Designing a nanobody against a bacterial plasmid stabilization protein

The target, a bacterial plasmid stabilization protein: MRYEIILAPEAVEDLRRLRANVRASVRDAIERHLRHEPARESKSRIKHLRGLRRPQYRLRVDEIRVYYDVSEETVEVLAIIPKSDSDAWLRETGEPAS

The starting nanobody, numbered sequentially along its chain: EVQLVESGGGLVQTGGSLRLSCTASGSLSDMARMGWYRQVPGTQYELVAGITSTGKTKYEDSVKGRFTISRDNAKNTLYLQMNSLKPEDTGMYYCAGKNQWTLEISWGQGTQVTVSS

The two are predicted to dock like this:
Amino acid sequence: MRYEIILAPEAVEDLRRLRANVRASVRDAIERHLRHEPARESKSRIKHLRGLRRPQYRLRVDEIRVYYDVSEETVEVLAIIPKSDSDAWLRETGEPAS
Amino acid sequence: EVQLVESGGGLVQTGGSLRLSCTASGSLSDMARMGWYRQVPGTQYELVAGITSTGKTKYEDSVKGRFTISRDNAKNTLYLQMNSLKPEDTGMYYCAGKNQWTLEISWGQGTQVTVSS
């Protein structure tokens, strides 16, 4: 199954701020890993964020973390941020599961 | 930056057919959503047909069953097959697409479709 990949405005801005080579690596990783099996957890790449309703998942790309949600046929990318900023972002933006 | 160039417009009689083409300067794989829009002078733009990167289509009610949108990623081209044309289909037709990574919307310059009675 092929998913539509949509970036939230904040994620577009995050991507724009990356250095060109890092941005290319992130784009390639999103295409490679989120296009067809965005919910398939792996040891090192995709993690389901238990305890949160939003974001549901995280994709790891070297020092960058891509946070996203999966719906029926859509992946919504919410943030593309350095690992060092991720805890603060999750505290400020994360929505607990009810 | 992606440039979109339309072609295939023209003058046609009621009941006739036209095929519009929209060729992109870059890869269509960067366009999550594309569509054809039309404007009759003095009116607002309306979506005629849309297609997603997964091939899902939508049509304005008045063109359903008569128009078919398709995309050919190998040729970097979006198509609109227009059959059973009516005078109310007359207008300037624009190709548009939204870049997946930047959310920038690209518009073509338009191609005129004129349907005579």

All structures and binding changes here are computed predictions, not measurements.

The first design, T54F/Q100Y, ranks lower than the starting nanobody. Originally, T54 in CDR2 rests against the target's R2 and E4, while Q100 in CDR3 hydrogen bonds to target residues E31 and R35. With both rings in place, the complex cannot be modelled reliably, and we cannot tell which is responsible. The start remains the parent sequence, our best so far.

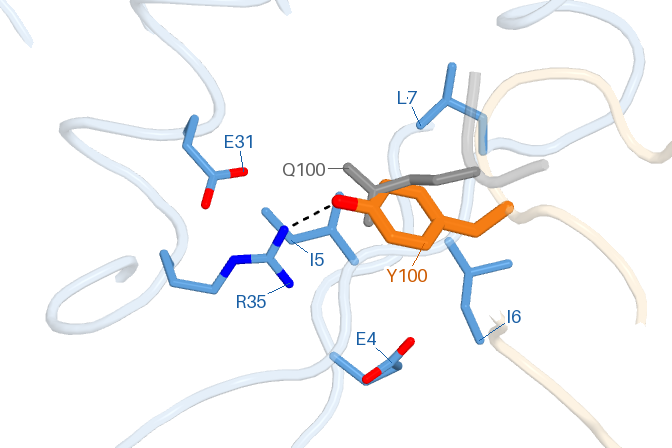
Q100Y near target residues L7, E31 and R35, with the old side chain in gray, the new one in orange and target residues in blue. Each close-up shows one of several predicted models, with close polar atoms joined by dashes; the discussion ignores those that don't recur across predictions.

T54V on its own is predicted to boost binding. Valine is about the size of threonine, with a methyl in place of the hydroxyl. It still lies against the target's R2 and E4 and also touches Y3, so a small nonpolar group probably suits this stretch of chain. We carry V54 forward.

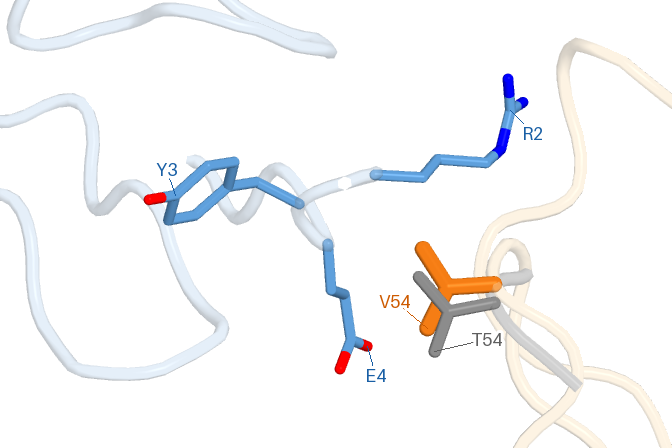
T54V beside target residues R2, Y3 and E4.

With K56R/L103N, predicted affinity decreases sharply. In the parent sequence, K56 in CDR2 forms a salt bridge with the target's E73, and L103 in CDR3 leans on the target's V12. The variant has no dependable structure to explain the loss, and the pair is dropped.

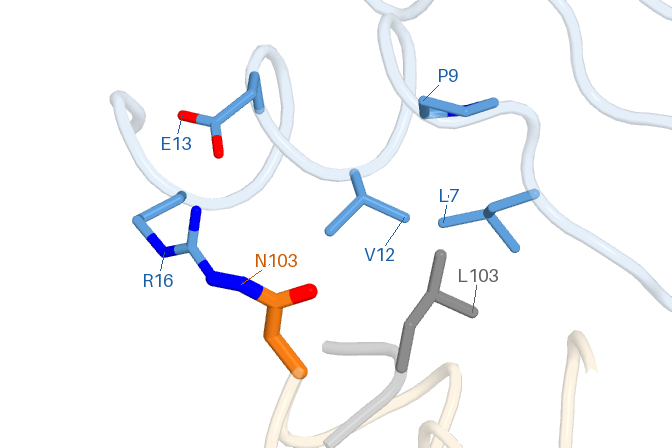
L103N near target residues L7, V12 and R16.

Taken alone, K56R leaves predicted binding about the same. Arginine keeps the salt bridge to the target's E73, packs against that residue and reaches E4 as well. Either positive side chain seems adequate here, and K56 stays.

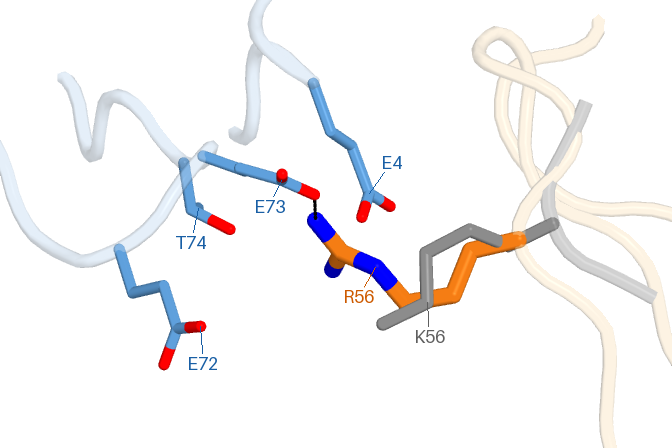
K56R with target residues E4 and E73.

V54E/W101Q is expected to be a far weaker binder. In CDR3, W101 normally sits against the target's L7, L15, R27 and I30, a largely hydrophobic patch that glutamine is poorly suited to cover. Glutamate at 54 would also bring negative charge near the target's E4. Either could hurt, but the binding mode is too uncertain to say, and we keep neither.

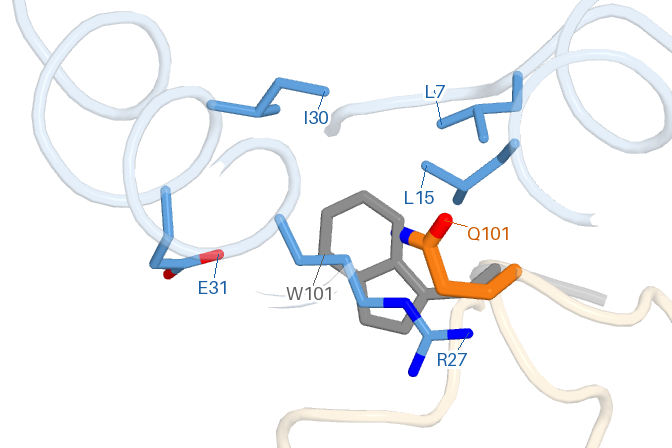
W101Q laid onto the earlier design's pose, among target residues L7, L15, R27, I30 and E31.

R33L/W101Y also ranks far below the parent sequence and is set aside. Leucine cannot make the salt bridge that R33 in CDR1 forms with the target's E4, and tyrosine offers the hydrophobic patch a smaller ring than tryptophan. No trustworthy complex emerges, so these remain possible causes.

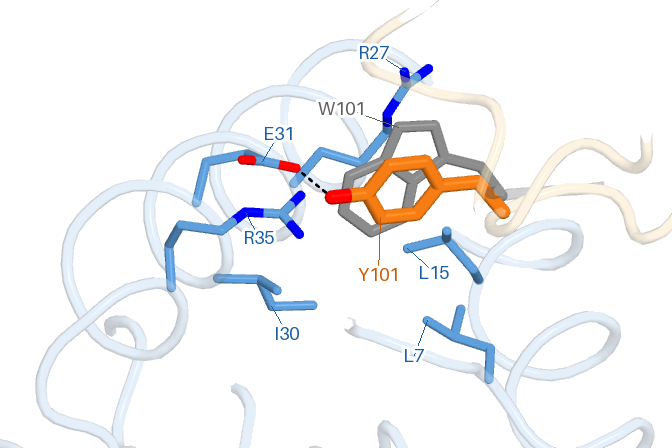
W101Y near target residues L7, L15, R27 and I30.

S53D/L103N is predicted to bind more tightly. Where S53 in CDR2 only grazes the target's R2, E4 and R35, aspartate forms a salt bridge with R35. Meanwhile N103 keeps the contact with the target's V12 and adds a hydrogen bond to the backbone of L7. Both could contribute, and both enter the parent sequence. N103 is evidently acceptable in this setting, which leaves its poor showing alongside R56 unexplained.

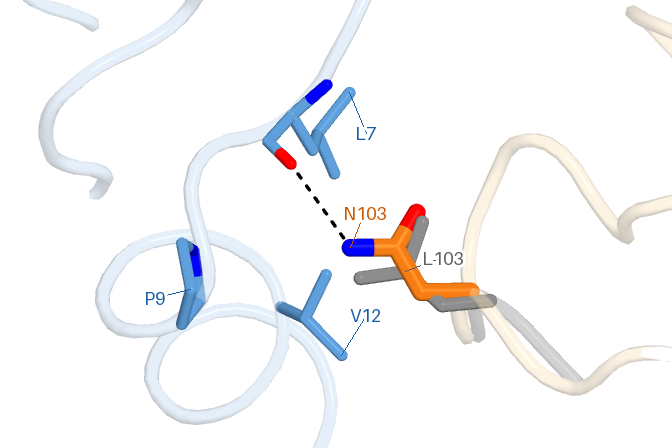
L103N with target residues L7, P9 and V12.

R33H is predicted to diminish binding. Histidine still touches the target's E4 and hydrogen bonds to it, but the salt bridge is gone. A shorter, mostly neutral side chain appears to be a poor substitute for arginine opposite this carboxylate, so R33 stays.

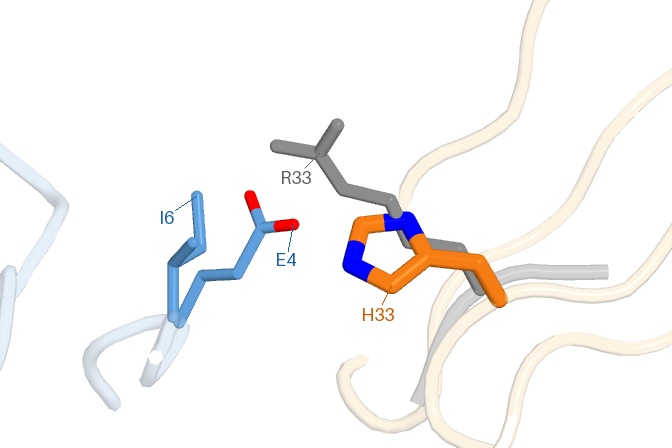
R33H beside target residues E4 and I6.

Predicted affinity falls steeply for T52L/T102V. In the parent sequence, T52 in CDR2 contacts the target's E4, and T102 in CDR3 just brushes the target's V12. Both mutations remove a hydroxyl, and leucine adds bulk, but without a reliable structure the cause stays open. Both threonines are retained.

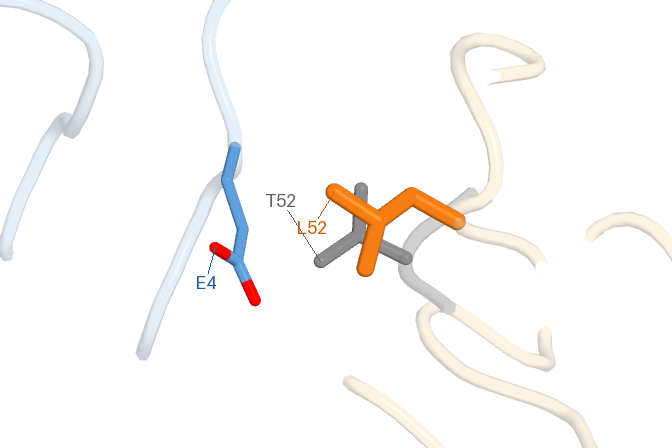
T52L next to target residue E4.

D30W/Q100Y ranks lower. By now Q100 makes only glancing contact with the target, whereas tyrosine packs against its I5 and L7 and hydrogen bonds to E31 and R35. In CDR1, however, D30 gives up a salt bridge to the target's R27, and tryptophan finds no lasting partner. That loss may outweigh the new contacts, although the earlier design containing Y100 also ranked lower. Neither mutation is kept.

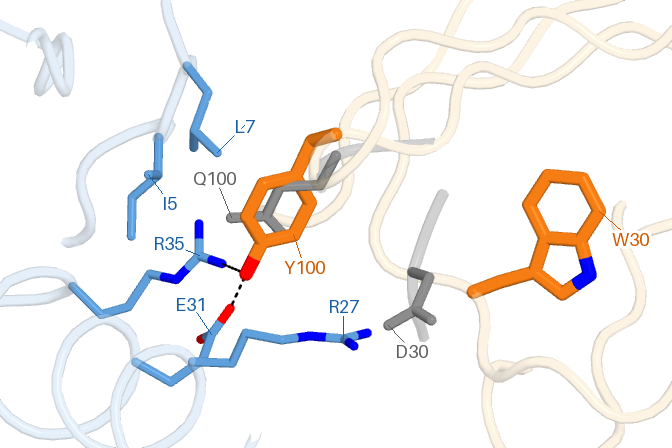
Q100Y and D30W with target residues I5, L7, R27, E31 and R35.

The single mutation Q100W is predicted to bind much more weakly. Glutamine sits loosely near the target's I5, L7, E31 and R35, and tryptophan may simply be too large for that space. The variant cannot be placed with confidence, so crowding is only an inference. The parent sequence stands.

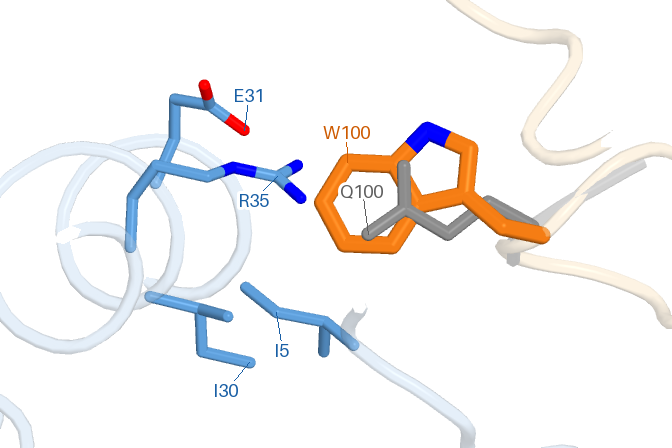
Q100W near target residues I5, I30, E31 and R35.

For L28F/Q100L, predicted affinity increases. Leucine at 100 settles against the target's I5, and the neighboring W101 regains its starting contact with the target's E31. Position 28 in CDR1 has no persistent target contact as either leucine or phenylalanine. A moderate hydrophobic side chain meeting I5 is the more visible explanation, but an indirect effect of F28 is possible. Both go forward.

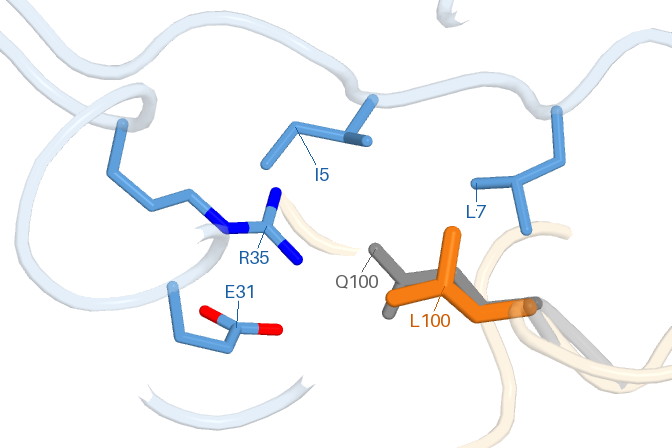
Q100L with target residues I5, L7, E31 and R35.

D30W/T102Y ranks far lower than this new parent sequence. The salt bridge from D30 to the target's R27 is lost again, and W30 only skims E31. Y102 does hydrogen bond to R27, and L100 picks up the target's L7, but W101 loses E31 and N103 loses its bond to the L7 backbone. The new contacts apparently cannot make up for the missing charge pair and the disturbed loop, and we discard the design.

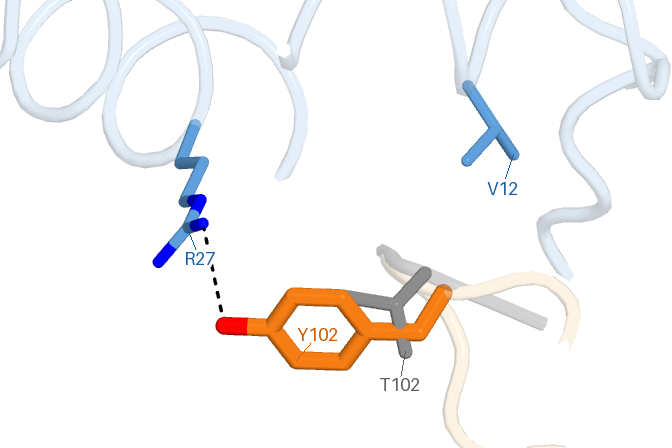
T102Y with target residues V12 and R27.

D53F/N103H is expected to be a much weaker binder. In the parent sequence, D53 makes a backbone hydrogen bond with the target's R2 and a salt bridge with R35, and phenylalanine merely lies against those arginines. H103 preserves the contacts with the target's L7 and V12. The nanobody also shifts, separating its R33 from E4 and its W101 from E31. Losing the aspartate looks the likelier cause, though it is not tested alone. D53 and N103 stay.

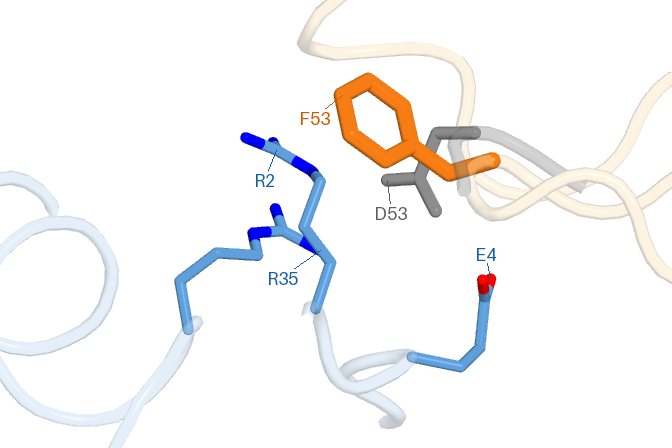
D53F among target residues R2, E4 and R35.

R33L/L100N is predicted to diminish binding greatly. L33 makes no sustained target contact, so the salt bridge to E4 disappears. N100 trades packing on the target's I5 for a hydrogen bond to its backbone. The nanobody's T52 also loses E4, and N103 loses the L7 backbone bond. The damage is spread over all the CDR loops and cannot be assigned to one mutation, and both are rejected.

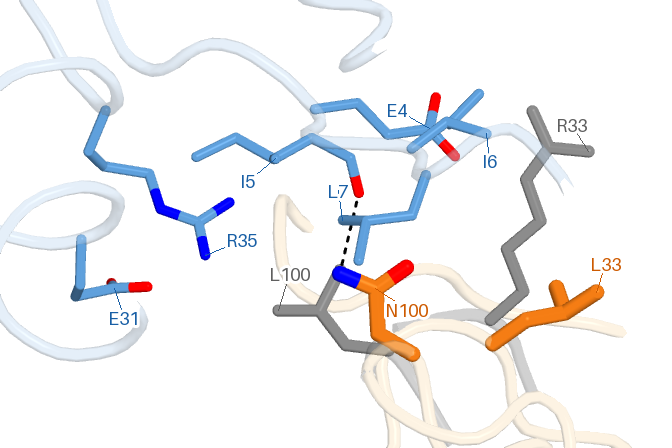
L100N and R33L with target residues E4, I5, I6 and L7.

In the current parent sequence, K56R makes essentially no difference to predicted affinity. Lysine now hardly reaches the target's E73, while arginine packs against it, forms a salt bridge and hydrogen bonds to the backbone of the target's R2. These extra contacts do not account for the flat result, and we keep lysine.

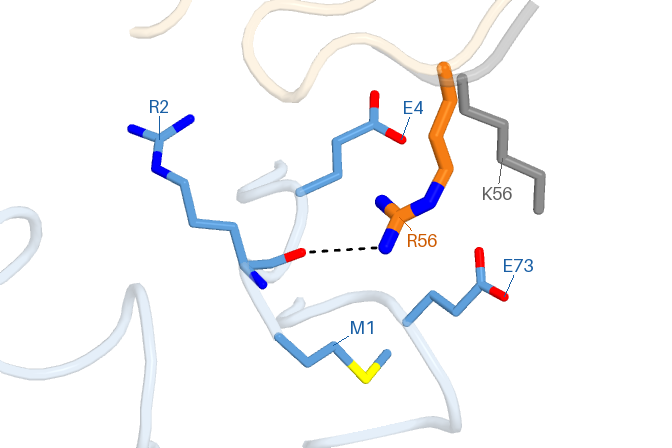
K56R with target residues R2, E4 and E73.

R33M is predicted to bind more weakly. Methionine is long and flexible like arginine, but it is uncharged and holds no stable contact with the target. Together with the histidine result, this suggests that the positive charge facing the target's E4 is what matters. R33 stays.

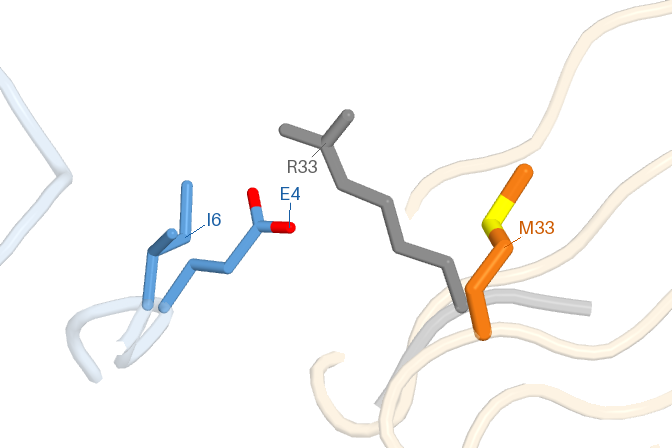
R33M near target residues E4 and I6.

The best design overall carries L28F/S53D/T54V/Q100L/L103N. It is predicted to bind far more tightly than the start, with moderate confidence in the modelled interface.

Its sequence is: EVQLVESGGGLVQTGGSLRLSCTASGSFSDMARMGWYRQVPGTQYELVAGITDVGKTKYEDSVKGRFTISRDNAKNTLYLQMNSLKPEDTGMYYCAGKNLWTNEISWGQGTQVTVSS

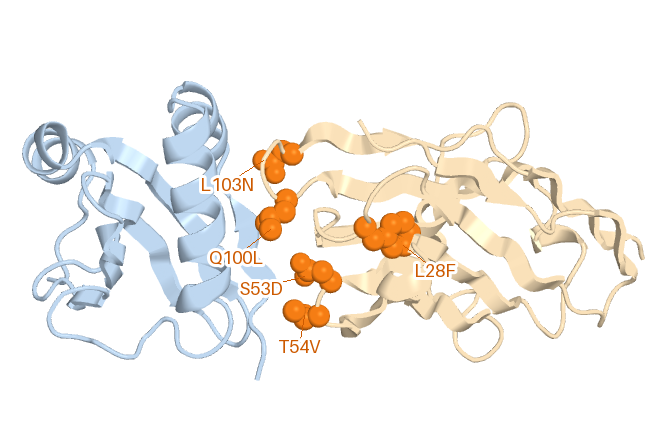
The final complex, with the target in pale blue, the nanobody in pale orange and the side chains that differ from the start as orange spheres.

So what does this target want? The predictions favor a hydrophobic CDR3 supported by matched charges. The nanobody's W101 covers the target's L7, L15, R27, I30 and E31, L100 meets I5, and N103 bonds to the L7 backbone while touching V12. Around them, R33 pairs with the target's E4, D30 with R27 and D53 with R35. The small side chains of T52 and V54 suit the surface near the target's E4, and position 56 accepts lysine or arginine in single mutations.

The clearest things to avoid, according to the predictions, are removing the charge at 33 and putting tryptophan at 100. Replacing D30, T52, D53, W101 or T102 also looks unfavorable, as does phenylalanine or glutamate at 54, though that evidence comes only from paired mutations.